The target is a Dictyostelium protein containing the guanine nucleotide exchange domain of translation elongation factor EF1B beta/delta.

Target sequence: MTGKISIVFRVSPLDEETDIKEVESKVRSITKEGLLWGDSKIEPVFGDIKLLKILAVIDSSVSVEDIEQEISDFDDLVQSVTCENMSLI

Starting nanobody, numbered sequentially along the chain: QVQLVESGGGLVQAGGSLRLSCAASGSLSGANFMGWYRQAPGKQRELVAAINGRGMIGYADSVKGRFTLSRDNAKNTVYLQMNSLKPEDTAVYYCNVYKGREYWGQGTQVTVSS

Co-folded model of the target and the binder:
Amino acid sequence: MTGKISIVFRVSPLDEETDIKEVESKVRSITKEGLLWGDSKIEPVFGDIKLLKILAVIDSSVSVEDIEQEISDFDDLVQSVTCENMSLI
Amino acid sequence: QVQLVESGGGLVQAGGSLRLSCAASGSLSGANFMGWYRQAPGKQRELVAAINGRGMIGYADSVKGRFTLSRDNAKNTVYLQMNSLKPEDTAVYYCNVYKGREYWGQGTQVTVSS
């Protein structure tokens, strides 16, 4: 079966004191069959607040909603998560 | 069990249009993936258009700007509007849905003559 899906997750840290590198490490610890993490960027947003944007490559069997929920469940590190790009590769 | 039935395939001249339909026997609410694959003779099946559970739609580069995926929730139907068709679009087109498990239609032939 040819065809993979790329999704970008935008992850907002809990607050300005939250280490964005720790956030990235926790997101990357999520493992699922059919999920591969790719490159990421850390983007300044406002003041000292930074966002994590991280690429996931997934099979059609992988629920984006489930990944968002797992990321959101890091409630000591993550304020919010959204998906912003979907590309077929 | 969900059953998927594709329709709308046929023979069309290059530059023409076709609209494929994929009708589901059960609700598509809550599906995490709905997509169209195509398979040309001697090639691997490829994903050309898809919509995920968040309503995000993606297209393969080879069809961007020419194909449009849409969904009619009231009819439990997903459509693929195919415009500006080329001979290289000739393939069997399959509807695929993932809702708890994977479902496939039997496919509909699209043939684009030059």

All structures and outcomes here are computed predictions, and none comes from an experiment.

Q: In CDR1, binder Asn32 hydrogen-bonds to the backbone of target Ser60 and rests against Ser63. Before I order Asn32His, is it predicted to hurt binding?

A: No, it is predicted to help, and this design becomes the reference. His32 keeps those contacts and adds a hydrogen bond to the backbone of target Ser61, which probably gives it a firmer hold on this polar loop.

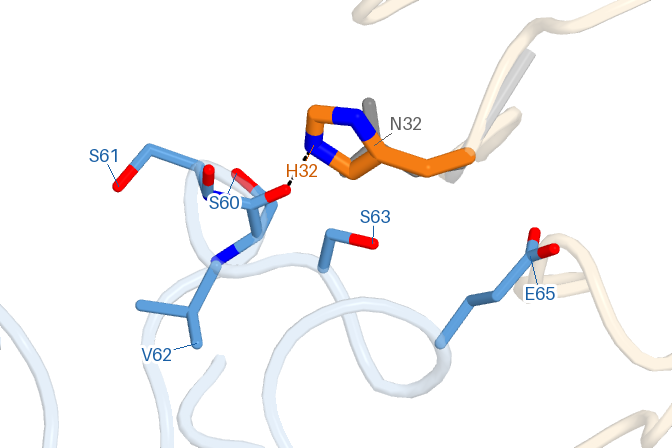
Asn32His beside target Ser60 to Ser63 and Glu65, with the old side chain gray, the new one orange and target residues blue. Only one of the repeated predictions is pictured each time, with dashes for its possible hydrogen bonds; a bond that most other predictions lack is treated as absent in the text.

Q: Binder Tyr98, in CDR3, lies against target Ser61. Is Tyr98Ile predicted to improve on the reference?

A: No, it is a step backward. Ile98 touches target Ser60 instead. A branched hydrocarbon with no polar group may be a poor partner for these serines.

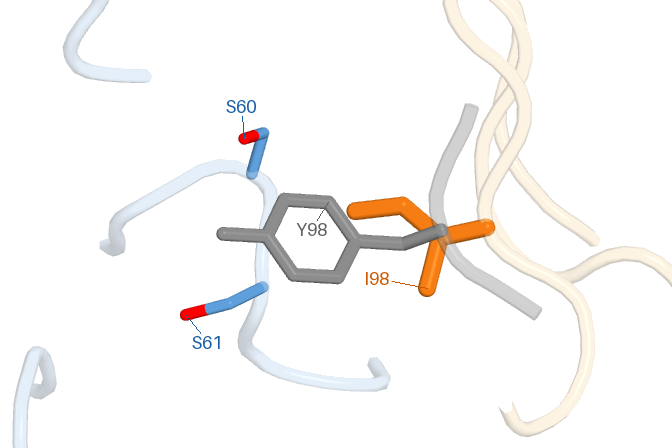
Tyr98Ile with target Ser60 and Ser61.

Q: Binder Gly58, in CDR2, grazes target Met86 and Leu88, while Tyr98 meets target Ser61. Would Gly58Thr together with Tyr98His help or hurt the modelled interaction?

A: Hurt, and badly. The nanobody can no longer be placed reliably on the target, so there are no new contacts to read. This design cannot tell us which mutation is responsible.

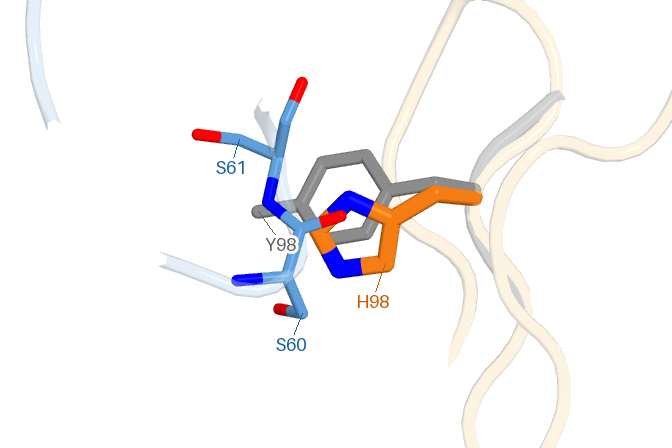
Tyr98His near target Ser60 and Ser61, with the variant laid onto the earlier design's pose.

Q: Binder Ala50, in CDR2, sits against target Leu88. If I drop Ala50Val from the panel, do I miss a better predicted binder?

A: No, predicted binding declines sharply. Val50 still meets Leu88, but binder Met56 loses touch with target Asn85. Valine suits leucine chemically, so the likelier trouble is space: its extra methyl groups may nudge CDR2 out of position.

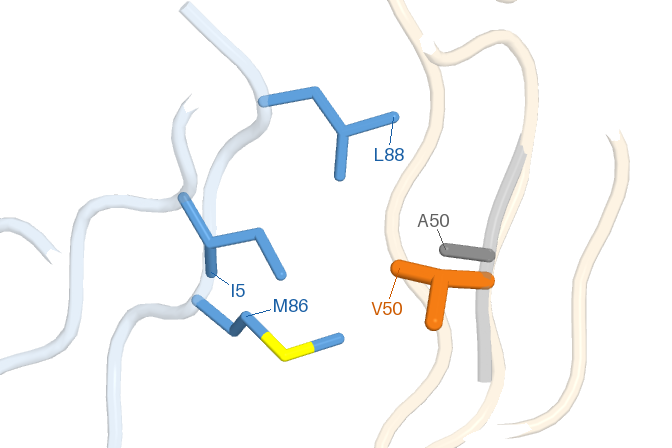
Ala50Val among target Ile5, Met86 and Leu88.

Q: Binder Met56, in CDR2, lies across target Ile7 and the strand from Cys83 to Met86. Imagine a design differing from the reference only by Met56Tyr. How would its predicted affinity compare?

A: It would be much lower, and no trustworthy binding arrangement emerges. Methionine can bend to follow an uneven surface, which a broad, rigid ring probably cannot do here.

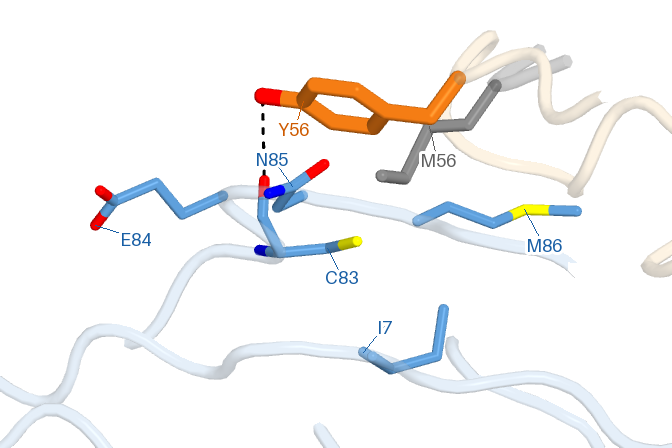
Met56Tyr with target Ile7 and Cys83 to Met86.

Q: Tyr98Thr replaces the binder ring that rests on target Ser61. Before it goes on the order sheet, does it hurt predicted binding?

A: Yes, predicted binding suffers greatly. Thr98 only brushes target Ser60, and binder His32 trades its hydrogen bond with the target Ser61 backbone for one with Ser63. Threonine is polar but seems too short to engage the loop from here.

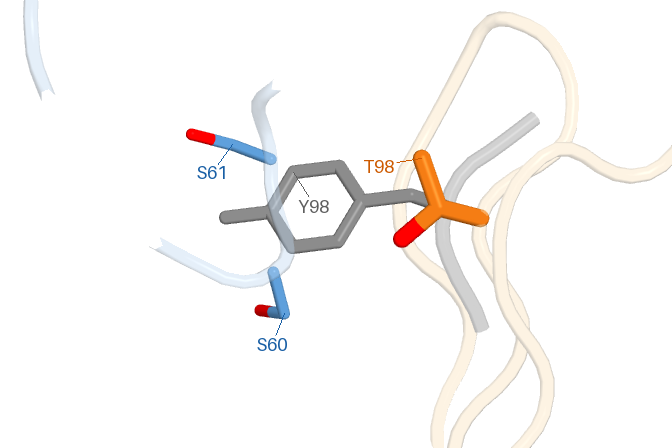
Tyr98Thr beside target Ser60 and Ser61.

Q: Binder Phe33, in CDR1, nestles against target Ile5 and Ser60. Is Phe33Trp expected to be an improvement on the reference?

A: No, it ranks lower. Trp33 keeps both partners, and binder Tyr37 gains contact with target Gly3, but binder Ala50 comes away from target Leu88. The larger ring may shift how the nanobody sits on this hydrophobic patch.

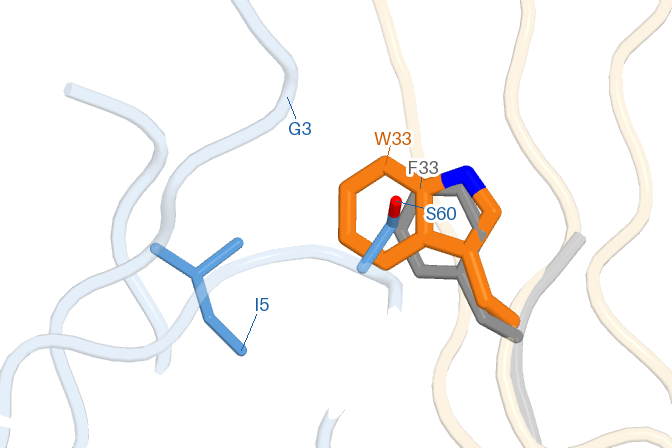
Phe33Trp with target Gly3, Ile5 and Ser60.

Q: Tyr98Ser puts a small hydroxyl side chain where the binder's tyrosine touches target Ser61. Would it help or hurt in the prediction?

A: It hurts considerably. Like threonine, Ser98 makes only a glancing contact with target Ser60. A hydroxyl is apparently of little use on a side chain too short to deliver it.

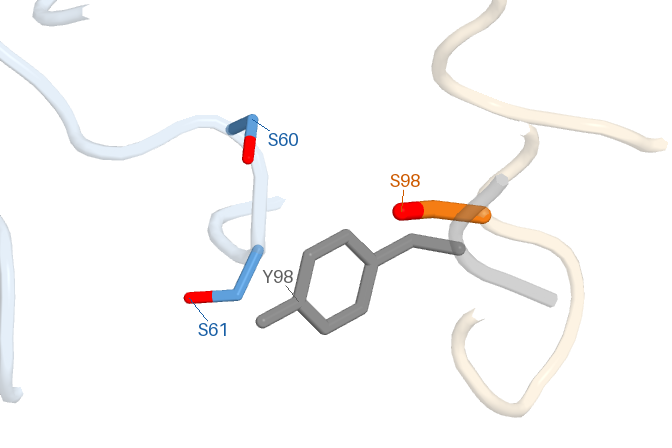
Tyr98Ser next to target Ser60 and Ser61.

Q: Binder Asn52, in CDR2, leans on target Met86. Would leaving out Asn52Thr mean missing a better predicted binder?

A: No, predicted binding falls. Thr52 still touches Met86, and the backbones of binder Gly53 and Arg54 gain hydrogen bonds to target Glu65. However, binder Arg54 loses target Cys83, and binder Met56 loses target Asn85. The loop seems to move toward the target's helix at the expense of its grip on the strand.

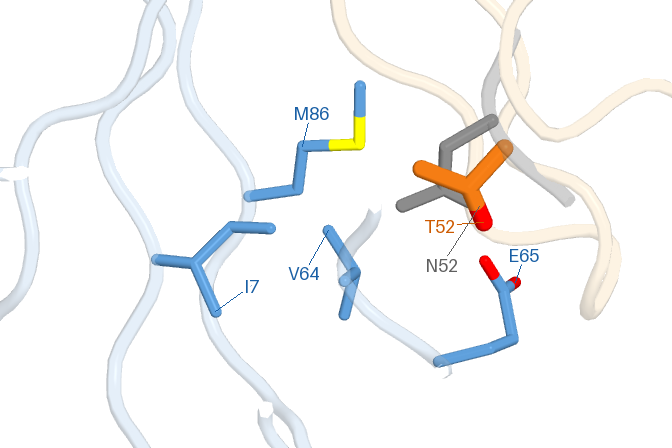
Asn52Thr among target Ile7, Val64, Glu65 and Met86.

Q: Binder Ala50 contacts target Leu88, and binder Ile57 just reaches target Met86. With Ala50Tyr and Ile57Thr together, how would the computed affinity compare?

A: It would be far below the reference's, with no dependable placement on the target. Crowding by Tyr50 would fit the valine result, but the effects of these mutations cannot be separated.

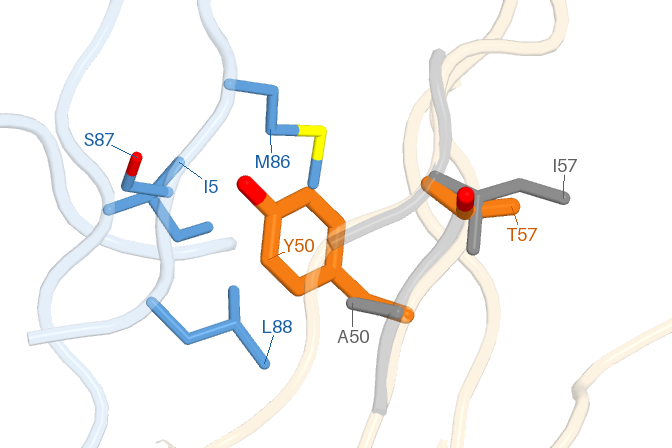
Ala50Tyr and Ile57Thr near target Ile5 and Met86 to Leu88, superimposed on the earlier design's pose.

Q: Binder Gly58 makes only faint contact with target Met86 and Leu88. Before I order Gly58Leu, should I expect it to hurt binding?

A: Yes, the predicted loss is large, and the complex has no convincing arrangement. Despite the hydrophobic neighbors, there may be no room for a side chain, or the binder's backbone may need glycine's freedom. Either would also fit the earlier design carrying Gly58Thr.

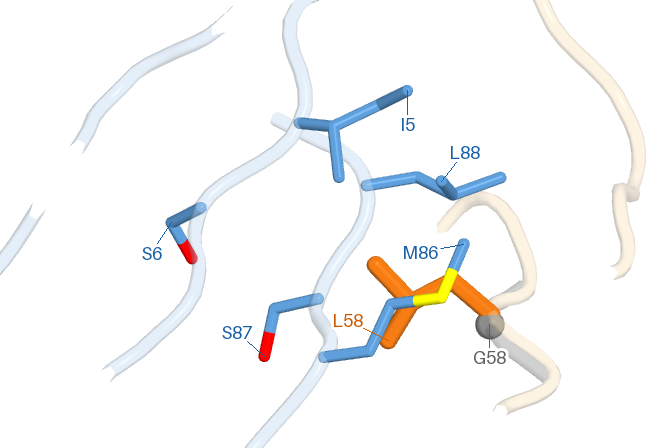
Gly58Leu near target Ile5, Ser6 and Met86 to Leu88, laid onto the earlier design's pose.

Q: Binder Ile57 sits at the fringe of the interface, skimming target Met86. Is Ile57Trp predicted to beat the reference?

A: No, it is a step back. Trp57 also just skims Met86, so the large ring adds no useful contact. The contacts do not explain why the design does worse.

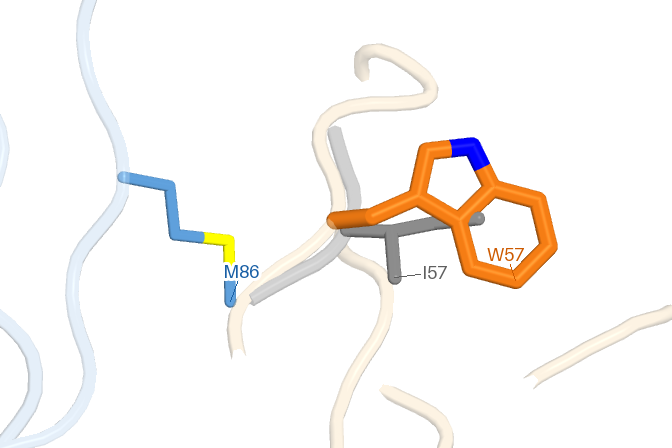
Ile57Trp beside target Met86.

Q: Phe33Leu swaps the binder ring lying on target Ile5 and Ser60 for an aliphatic side chain. Would that help or hurt the modelled interaction?

A: Hurt. Leu33 reaches the same partners, but binder Met56 slips off target Asn85. With both tryptophan and leucine faring worse, phenylalanine's size and flat shape appear to matter beyond simple hydrophobicity.

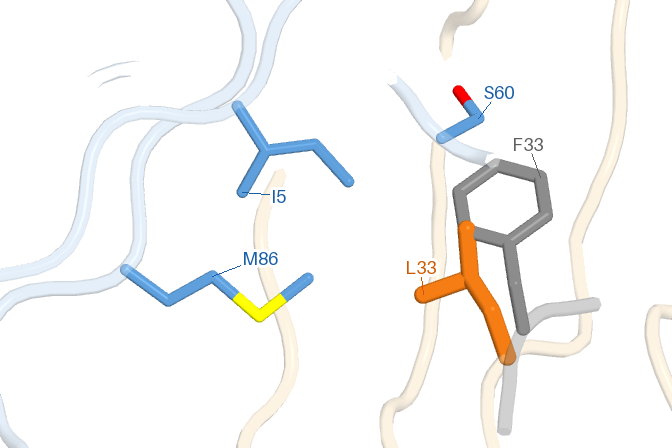
Phe33Leu with target Ile5, Ser60 and Met86.

Q: Binder Tyr59, in CDR2, lightly touches target Leu88, and Tyr98 rests on target Ser61. If I skip the design combining Tyr59Val and Tyr98Glu, do I miss a better predicted binder?

A: No, its predicted binding is weaker. Val59 stays at the margin of Leu88, while Glu98 reaches both Ser60 and Ser61. Burying a charge there could be costly, but the contacts show no clear cause, and either mutation could be responsible.

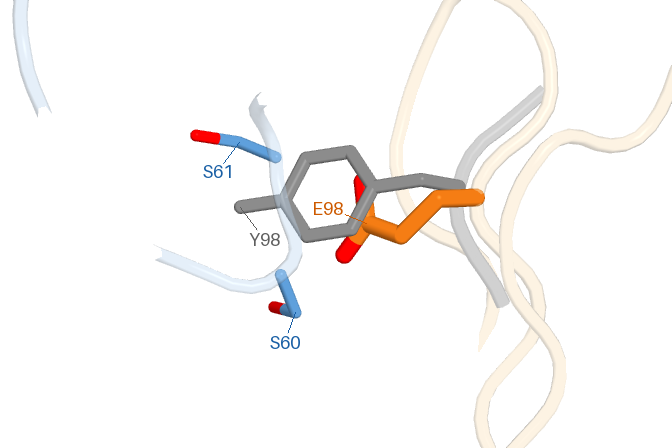
Tyr98Glu with target Ser60 and Ser61.

Q: Binder Phe33 meets target Ile5 and Ser60, and binder Tyr98 meets target Ser61. Suppose a design carries both Phe33Tyr and Tyr98Arg. How would its predicted affinity compare?

A: It would be much lower, and the model cannot settle on how the proteins meet. An added hydroxyl near Ile5 or a long charged side chain by the serines might interfere, but neither is tested alone.

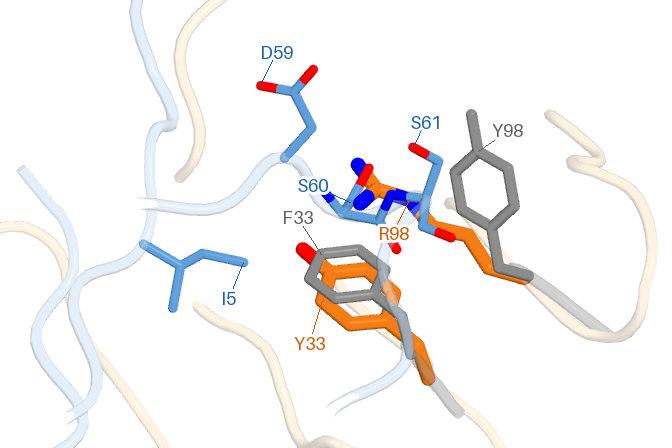
Phe33Tyr and Tyr98Arg near target Ile5 and Asp59 to Ser61, overlaid on the earlier design's pose.

Q: Binder Gly53, in CDR2, has no lasting contact with the target. Before I add Gly53Asp to the order, is it predicted to hurt binding?

A: No, it helps in the prediction, and this design, which retains His32, becomes the reference. Asp53 lies against target Ser63 and Glu65, hydrogen-bonding to Ser63 and to the backbone of Val64 and Glu65. Binder Asn52 and Arg54 gain contact with target Val64, and Arg54 with Glu68, although binder Ala50 loses target Leu88.

Target Val64 and Glu65 lie at the start of a helix, where backbone NH groups are typically free to bond with a carboxylate. Capping them probably outweighs repulsion from the nearby Glu65 side chain.

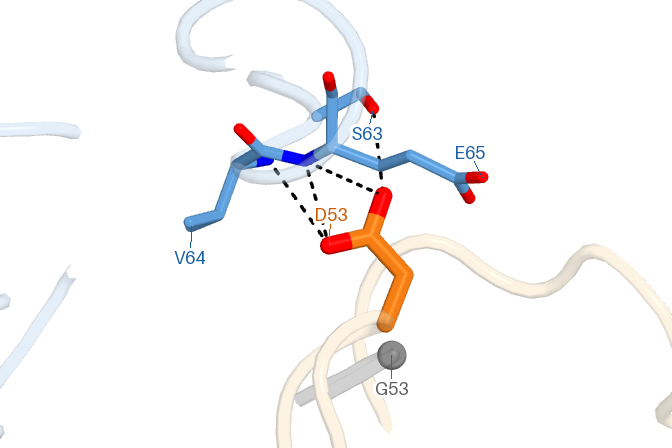
Gly53Asp with target Ser63, Val64 and Glu65.

Q: In this reference, binder Tyr98 touches both target Ser60 and Ser61. Is Tyr98Asn predicted to be an improvement?

A: No, the designs are roughly equal, and the reference stays. Asn98 keeps contact with Ser60 only. The ring is therefore dispensable in this setting, perhaps because asparagine is polar and reaches a little farther than serine or threonine. Those were tried without Asp53, however, so the comparison is imperfect.

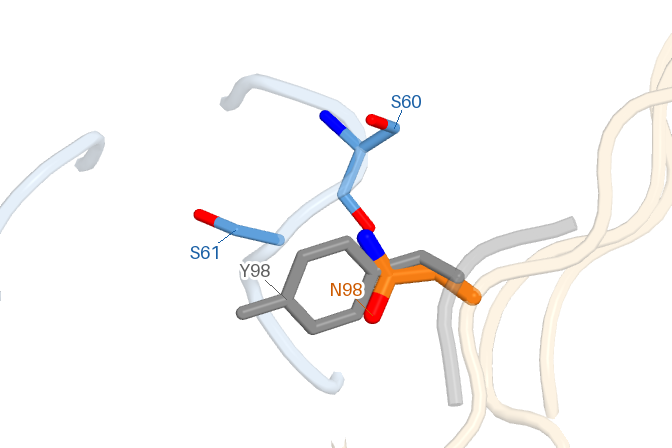
Tyr98Asn beside target Ser60 and Ser61.

Q: Binder His32 now hydrogen-bonds to the backbone of target Ser61 and touches Val62 and Ser63, while Tyr98 lies on target Ser60 and Ser61. Would His32Thr with Tyr98Asn help or hurt predicted binding?

A: Help, and both mutations are kept. Thr32 hydrogen-bonds to the target Ser60 backbone and fits against Ser61, Val62 and Ser63. Asn98 hydrogen-bonds to Ser60 and touches Ser61 as well, though binder Met56 loses target Glu84.

Since Tyr98Asn alone changes little, the gain appears to need Thr32, either by itself or in partnership with Asn98. The smaller pair may let the target loop settle closer.

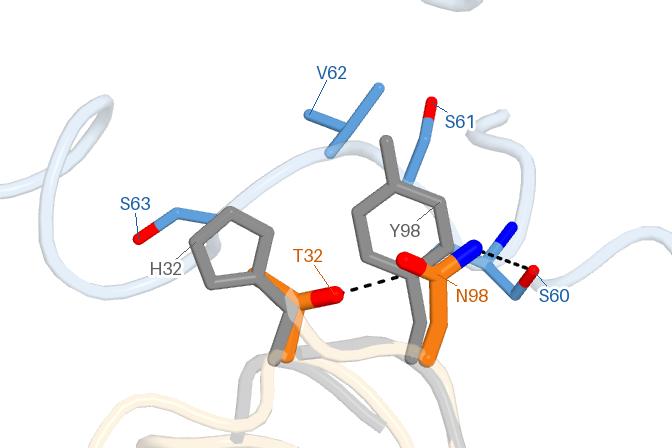
His32Thr and Tyr98Asn along target Ser60 to Ser63.

Q: Which design is best overall?

A: The one carrying Asn32Thr, Gly53Asp and Tyr98Asn relative to the start. It is predicted to bind far better than the starting nanobody, and its interface is modelled with confidence.

Final sequence: QVQLVESGGGLVQAGGSLRLSCAASGSLSGATFMGWYRQAPGKQRELVAAINDRGMIGYADSVKGRFTLSRDNAKNTVYLQMNSLKPEDTAVYYCNVNKGREYWGQGTQVTVSS

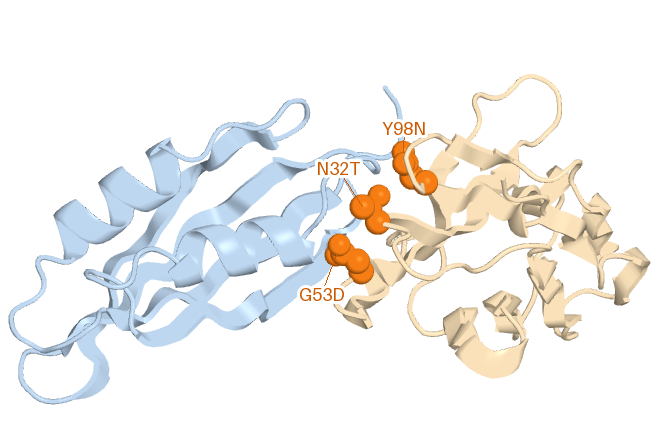
The whole final complex, with the target pale blue, the binder pale orange and the side chains that differ from the start as orange spheres.

Q: What does this target want from a binder?

A: Along the target's Ser60 to Ser63 loop and the adjoining helix, the predictions favor compact polar side chains that reach hydrogen-bond partners. Binder Thr32 and Asn98 engage the loop, and Asp53 caps the helix. Binder Arg54 forms a salt bridge with target Glu68, though it is never varied.

On the target's strands, they favor the existing fit: binder Phe33 on target Ile5, flexible Met56 across target Ile7, Cys83 and Met86, and Asn52 against target Met86. Framework Leu47, also never varied, covers target Leu88.

The predictions argue against adding bulk at binder positions 50 and 58, placing tyrosine at 56 or tryptophan at 57, and resizing Phe33. At position 98, they disfavor isoleucine and especially the short serine and threonine. An extra hydrogen bond or a hydrophobic match seems to pay only when the rest of the interface stays well seated.